A nanobody against ribosomal protein uL23

The target is uL23, a protein of the large ribosomal subunit. The site considered here brings together helical residues (V3, D4, Y7, D8 and K47 to F49), strand residues (I11 to P13 and F30) and neighboring loops, including L93 to S96 at the end of the chain.

Target sequence: MRVDQLYDVLISPIFSEKATLGAESRKYIFKVLEQANKAKISMAIEKIFNVKVEKVNIIKVPAKKRVFKQIKGVKSGFKKAVVTLQTGYSLDLMAS

The binder is a nanobody of 118 residues, with binding loops CDR1, CDR2 and CDR3. Residues are numbered sequentially along each chain, not by an antibody scheme.

Starting sequence: QVQLVESGGGLVQAGGSLRLSCAASGSFFSVLAMGWYRQAPGKQRDFLAVINKAGGAEYADSVKGRFTISRDNAKNTAYLQMNSLKVEDTAVYYCAALIRGPPIRRYWGQGTQVTVSS

Backbone model:
Amino acid sequence: MRVDQLYDVLISPIFSEKATLGAESRKYIFKVLEQANKAKISMAIEKIFNVKVEKVNIIKVPAKKRVFKQIKGVKSGFKKAVVTLQTGYSLDLMAS
Amino acid sequence: QVQLVESGGGLVQAGGSLRLSCAASGSFFSVLAMGWYRQAPGKQRDFLAVINKAGGAEYADSVKGRFTISRDNAKNTAYLQMNSLKVEDTAVYYCAALIRGPPIRRYWGQGTQVTVSS
């Protein structure tokens, strides 16, 4: 995997009550590309943030079909990744 | 809106050096990573180097030992020091940055020409 491809893997961080800053389990949630796998996501996080990843859990959010004024459409599904960092690492997602 | 502006390109003799600069400006939360690419006529855009916010850098094998990437986080600026330039380094050099805006997006500069003469 080329290093430049790692920049495209992460679409956005996702904030939720379960992924609060008090996350004692060192977990962070990202929206990622549909074609991304655990290895690519792990490498992207490690290279972009200079951290070590312990594991990645993937959650596929299914696509939704839409019909609007007799025009068919599909709201694209997306993939979420729950990234767990090794002990001693954290992500600085809010730093300027 | 976010803008990346490259500078420092030009004409240089083989064996010479150039330093490229790329400044990110606009409205955003942070610049997560900055990198350099190049594209010679008729070829695909090639990765050269990338640097993350903590200063960790990665290089393409073709430029290791000759090119050095650095960044000034206060200025949101990345630099590419290019030493021992060869004619085959002639290309348009592009800056790219991974910026948390929201969303997290890659942005590209306009490119700056580097021409290495023998």
């Amino acid at each position: 995997m080329r290093v430049d491809q790692l920049y495209d893997v992460l679409i956005s961080p996702i904030f939720s009550e379960k992924a609060t800053l008090g996350a004692e389990s060192r977990k962070y949630i990202f929206k990622v590309l549909e074609q991304a796998n655990k290895a690519k996501i792990s490498m992207a996080i490690e290279k972009i943030f200079n951290v070590k990843v312990e594991k990645v859990n993937i959650i596929k959010v299914p696509a939704k079909k839409r019909v609007f004024k007799q025009i068919k459409g599909v709201k694209s599904g997306f993939k979420k990744a729950v990234v767990t960092l090794q002990t001693g690492y954290s992500l600085d997602l809010m730093a300027s | 809106q976010v803008q990346l502006v490259e500078s420092g390109g030009g004409l240089v003799q083989a064996g010479g050096s150039l330093r490229l600069s790329c400044a990110a400006s606009g409205s955003f939360f942070s610049v997560l990573a900055m990198g350099w690419y190049r594209q010679a006529p008729g070829k695909q855009r090639d990765f050269l180097a990338v640097i993350n916010k903590a200063g960790g850098a990665e290089y393409a094998d073709s430029v290791k030992g000759r090119f050095t990437i650095s960044r000034d986080n206060a200025k949101n600026t990345a630099y590419l020091q290019m030493n021992s330039l060869k004619v085959e380094d002639t290309a348009v050099y592009y800056c790219a940055a991974l910026i948390r805006g929201p969303p997290i997006r890659r942005y590209w500069g306009q490119g700056t020409q580097v021409t290495v003469s023998s």

All structures here are models, and every effect on binding is computed, not measured. Each design adds a mutation to the working design, the best so far, and is compared with it. The starting sequence fills that role at first, although it has no reliable pose on the target.

Changing L to E at position 98, in CDR3, is predicted to impair binding. The mutation trades a hydrocarbon side chain for a charged one, but neither version docks convincingly, so no contact can explain the result. L98 stays.

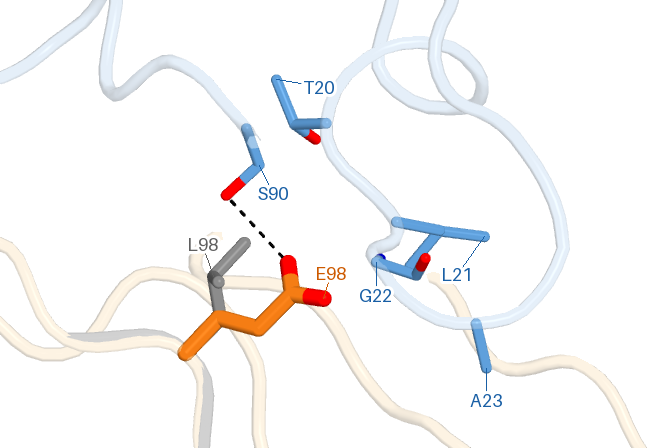
L to E at position 98 near target T20 to A23 and S90, with the old binder laid onto the new pose (old side chain gray, new one orange, target residues blue). Throughout, dashed lines are the polar contacts of just the one model drawn; the description keeps to bonds found in a majority of the models.

The design with V to A at position 50, in CDR2, ranks lower. Alanine offers less nonpolar surface, though the pose is again too uncertain to show what is lost. V50 is retained.

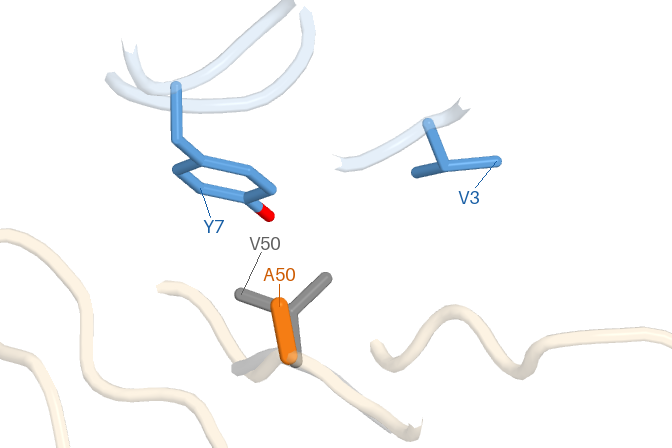
V to A at position 50, with target V3 and Y7.

Mutating P to G at position 103, in CDR3, is predicted to boost binding greatly. A defined pose now emerges, in which G103 only grazes target I11 and S12. So light a contact is unlikely to account for the gain. Proline restricts the backbone whereas glycine frees it, and the loop may now be able to settle against the target strand. This becomes the working design.

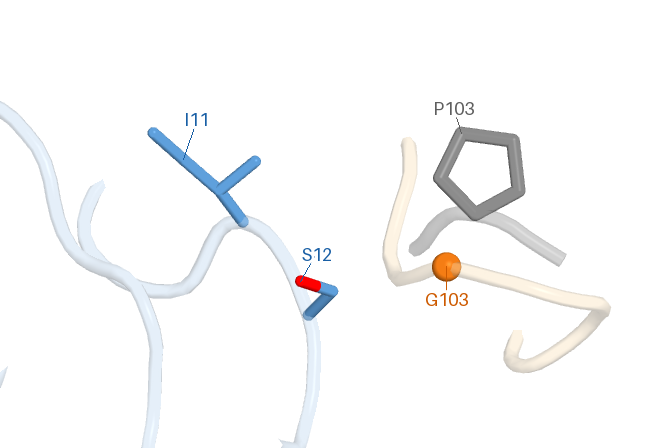
P to G at position 103, with target I11 and S12.

Exchanging N for P at position 52, in CDR2, leaves predicted binding about the same. N52 hydrogen-bonds to the backbone of target K47, while proline merely brushes target Y7, K47 and I48. Elsewhere, binder Y37 gains a hydrogen bond to target D4, which may offset the loss. The mutation is not adopted.

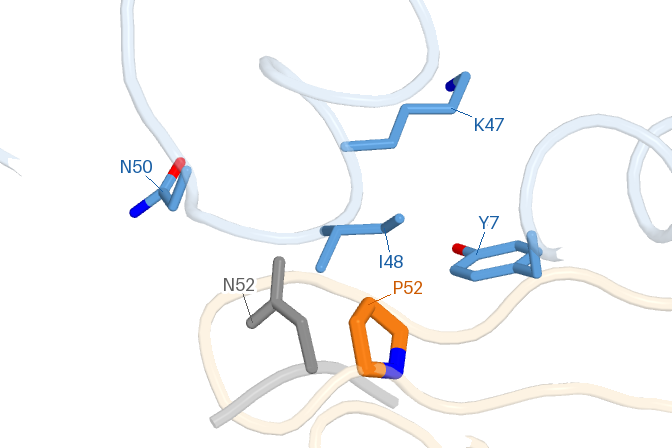
N to P at position 52, with target Y7, K47, I48 and N50.

A change of N to D at position 52 is expected to reduce affinity sharply. The model no longer finds a dependable pose. Aspartate lacks the amide hydrogens that asparagine can donate to the backbone of target K47, but proline lacks them too and is tolerated. The likelier problem is a negative charge placed near backbone oxygen. N52 stays.

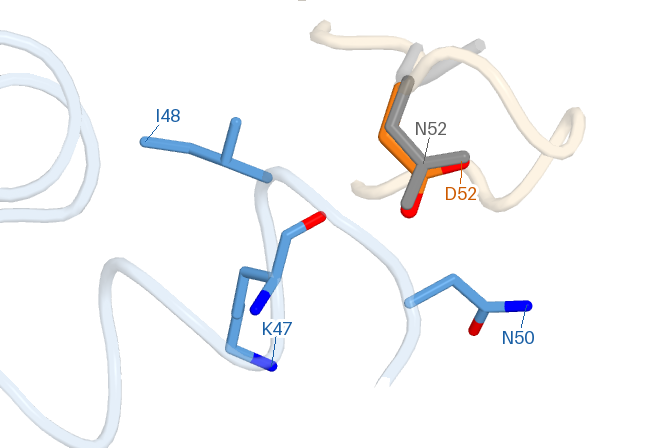
N to D at position 52 beside target K47, I48 and N50, with the variant laid onto the earlier design's pose.

Replacing R with Y at position 100, in CDR3, is predicted to improve binding. The arginine rests on target P13 and hydrogen-bonds to the backbone of L93. The tyrosine keeps the P13 contact and also lies against target L93 and M94. An aromatic ring plausibly suits these nonpolar residues better than a flexible, charged side chain does. Y100 joins G103 in the working design.

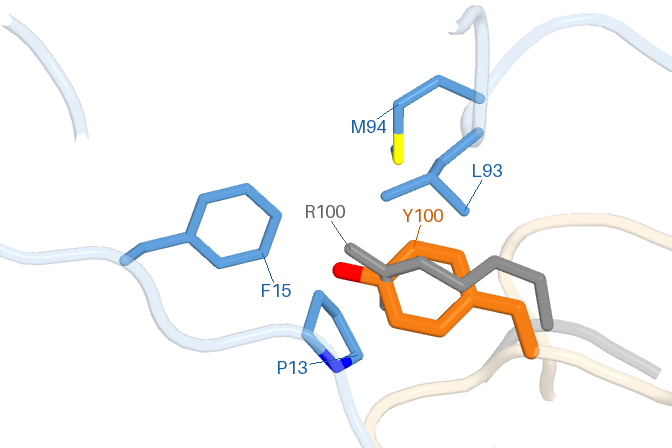
R to Y at position 100, with target P13, F15, L93 and M94.

With G to Y at position 56, in CDR2, the computed ranking hardly moves. Glycine has no lasting contact, and the tyrosine just reaches target N50. Binder K53 gains a hydrogen bond to the backbone of target M94, without evident benefit. G56 is kept.

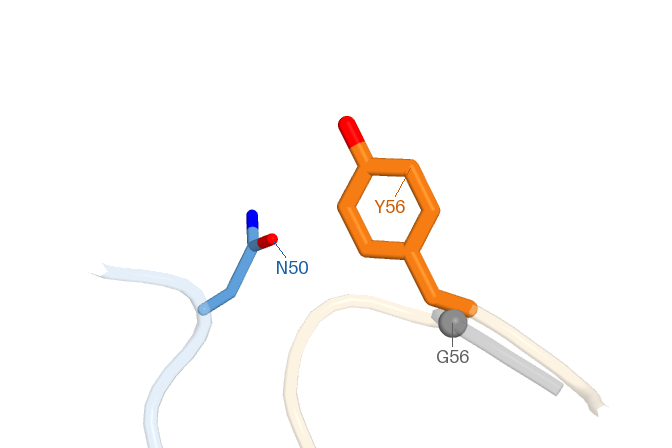
G to Y at position 56, with target N50.

Changing V to I at position 31, in CDR1, is computed to be neutral. Neither side chain holds a contact with the target, so the added carbon presumably has nothing to engage. The working design is unchanged.

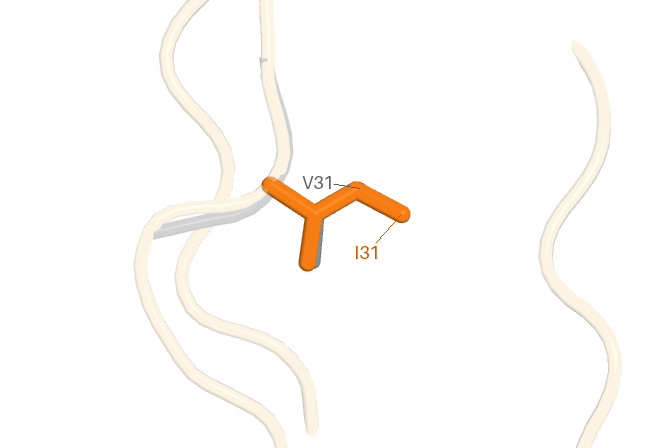
V to I at position 31, with no target residue close enough to draw.

The mutation of L to W at position 32, also in CDR1, has little predicted effect. Leucine already sits against target I48 and F49. Tryptophan preserves these contacts, extends to target L93 and hydrogen-bonds to its backbone. There appears to be room for a large ring, yet the extra contacts bring no advantage, and L32 remains.

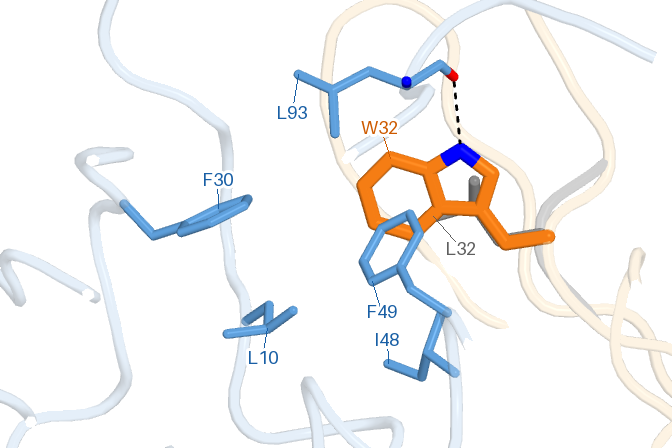
L to W at position 32, with target L10, F30, I48, F49 and L93.

Substituting R to F at position 106, in CDR3, is computed to be strongly unfavorable. The arginine forms a salt bridge with target D8 and a hydrogen bond to the backbone of D4. Phenylalanine lies against target D4 and Y7 but can make neither polar interaction, and binder A33 loses its contact with Y7. This acidic stretch of helix seems to need a positive partner, and R106 stays.

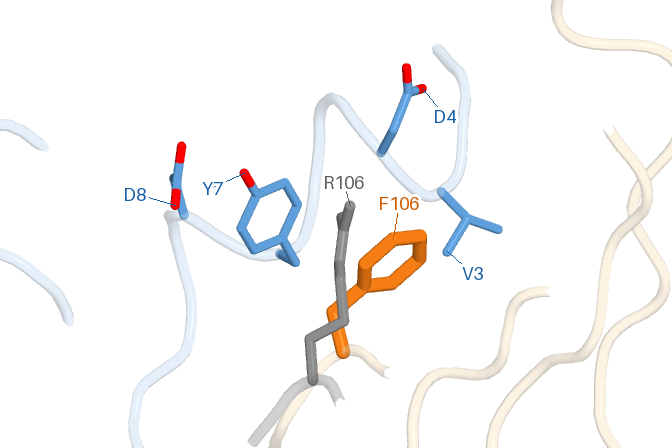
R to F at position 106, with target V3, D4, Y7 and D8.

A design with E to D at position 58, in CDR2, ranks about level. Glutamate leans on target V3 and K47 and forms a salt bridge with the lysine. The shorter aspartate gives up the packing against K47 but keeps the bridge and the V3 contact, suggesting that side-chain length matters little here. E58 is retained.

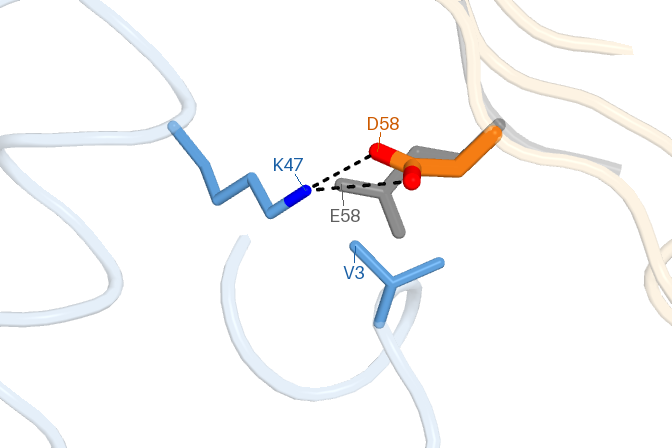
E to D at position 58, with target V3 and K47.

Turning G to E at position 55, in CDR2, makes no appreciable difference to predicted binding. Neither residue engages the target, and the new charge probably stays in solvent. It is not carried forward.

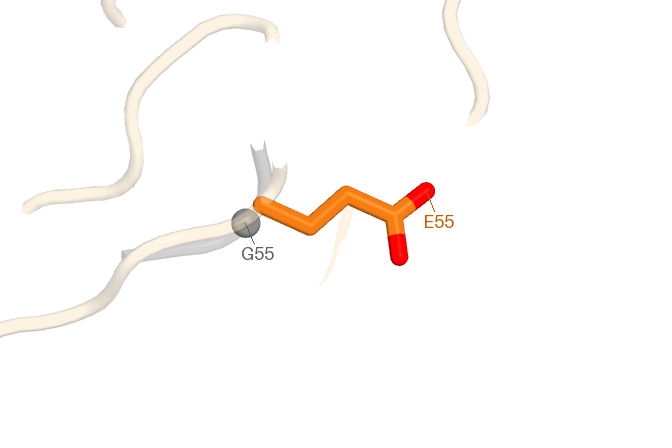
G to E at position 55, with no target residue near enough to show.

Expected affinity is essentially unchanged by F to W at position 29, in CDR1. Phenylalanine rests against target M94, whereas tryptophan only skims M94 and A95. The looser contact costs little, as might be expected at the rim of an interface. F29 stays.

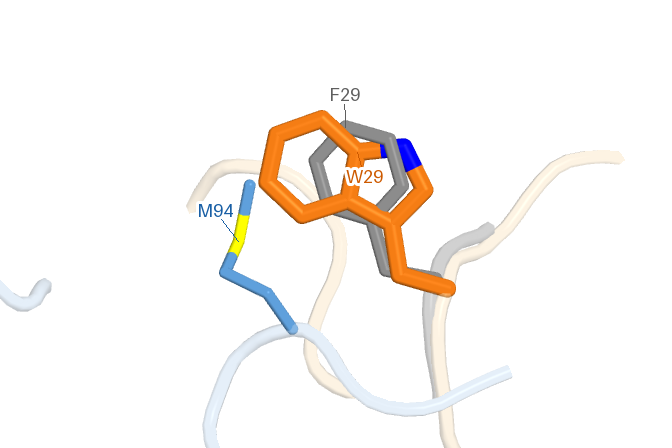
F to W at position 29, with target M94.

Mutating L to I at position 98 is expected to enhance affinity. Leucine contacts target Y7 and I48, while isoleucine contacts only Y7, so the contacts do not explain the gain. Isoleucine branches closer to the backbone and may steady the base of CDR3 or fit Y7 more snugly. I98 enters the working design alongside Y100 and G103.

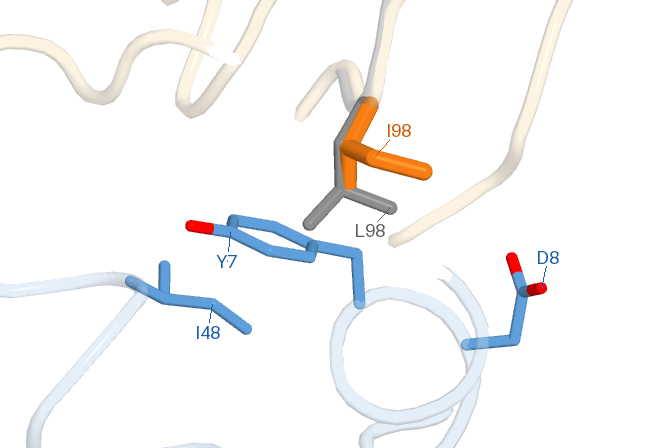
L to I at position 98, with target Y7, D8 and I48.

In this new background, N to D at position 52 is predicted to diminish binding. This time a pose holds, and the aspartate lies against target K47 and forms a salt bridge with it. However, the hydrogen bond to the K47 backbone disappears, and binder L32 loses contact with target F49. The bridge apparently does not repay the cost of a charge at this spot. N52 is kept.

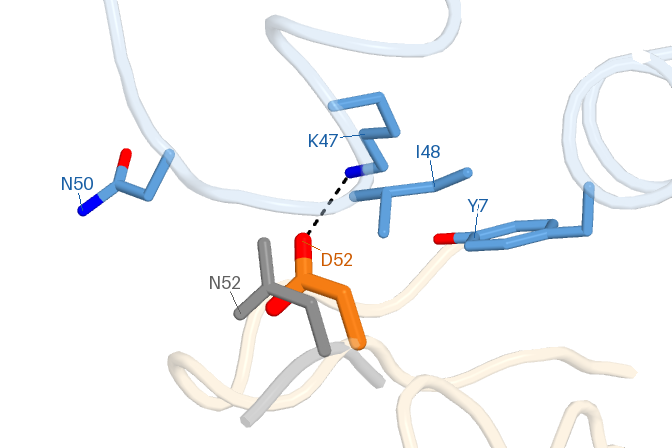
N to D at position 52, with target Y7, K47, I48 and N50.

The design with R to M at position 106 ranks far lower. Methionine lies along target V3, D4 and Y7, but the salt bridge to D8 and the hydrogen bond to the D4 backbone are gone. Binder A33 and V50 lose contact with target Y7, and binder F47 with D4. New contacts of binder F29, S30 and Y37, with target M94, L93 and D4 respectively, do not compensate. With both a flexible and an aromatic nonpolar replacement faring badly, the charged, hydrogen-bonding tip of arginine is probably what counts. R106 remains.

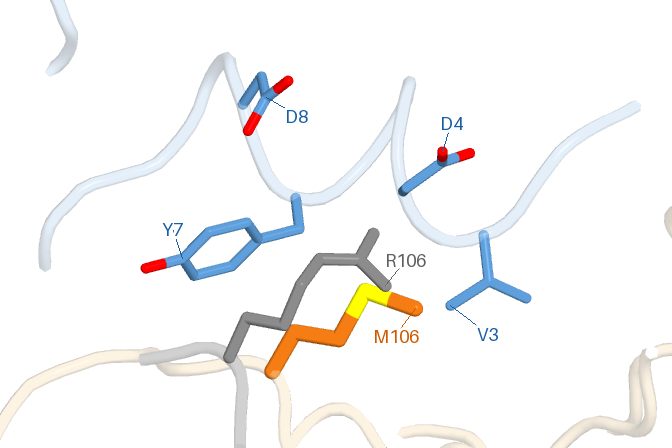
R to M at position 106, with target V3, D4, Y7 and D8.

The best design overall carries P to G at position 103, R to Y at position 100 and L to I at position 98, all in CDR3. It ranks far above the start, and its interface is predicted with moderate confidence.

Final sequence: QVQLVESGGGLVQAGGSLRLSCAASGSFFSVLAMGWYRQAPGKQRDFLAVINKAGGAEYADSVKGRFTISRDNAKNTAYLQMNSLKVEDTAVYYCAAIIYGPGIRRYWGQGTQVTVSS

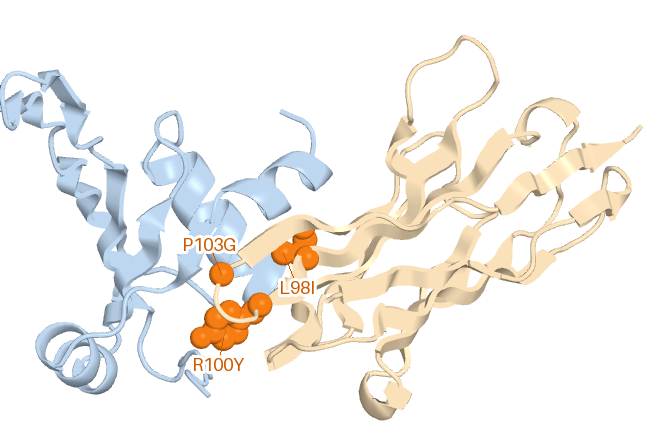
The final complex, with the target pale blue, the binder pale orange and the side chains that differ from the start as orange spheres.

The predictions favor a binder that pairs the target's charges while covering its nonpolar surface. Arginine at binder position 106 meets target D8 and the D4 backbone, and either acidic residue at 58 meets target K47. Target Y7 is covered by binder A33, V50 and I98, with isoleucine preferred at 98. Framework residues Y37 and F47 contact target D4, and binder L32 covers target I48 and F49.

The models also favor glycine at binder position 103, next to I104, which spans target L10 to P13 and F30 and makes a backbone hydrogen bond with I11. At binder position 100 they prefer tyrosine, which in the final model rests on target P13 and L93 and hydrogen-bonds to the M94 backbone. Position 52 suits an uncharged residue such as asparagine.

The choices predicted to be unfavorable in the binder are nonpolar residues at 106, aspartate at 52, proline at 103 and, on the evidence of uncertain poses, glutamate at 98 and alanine at 50. Larger side chains at 29, 31, 32, 55 and 56 bring no computed gain, even where they add contacts.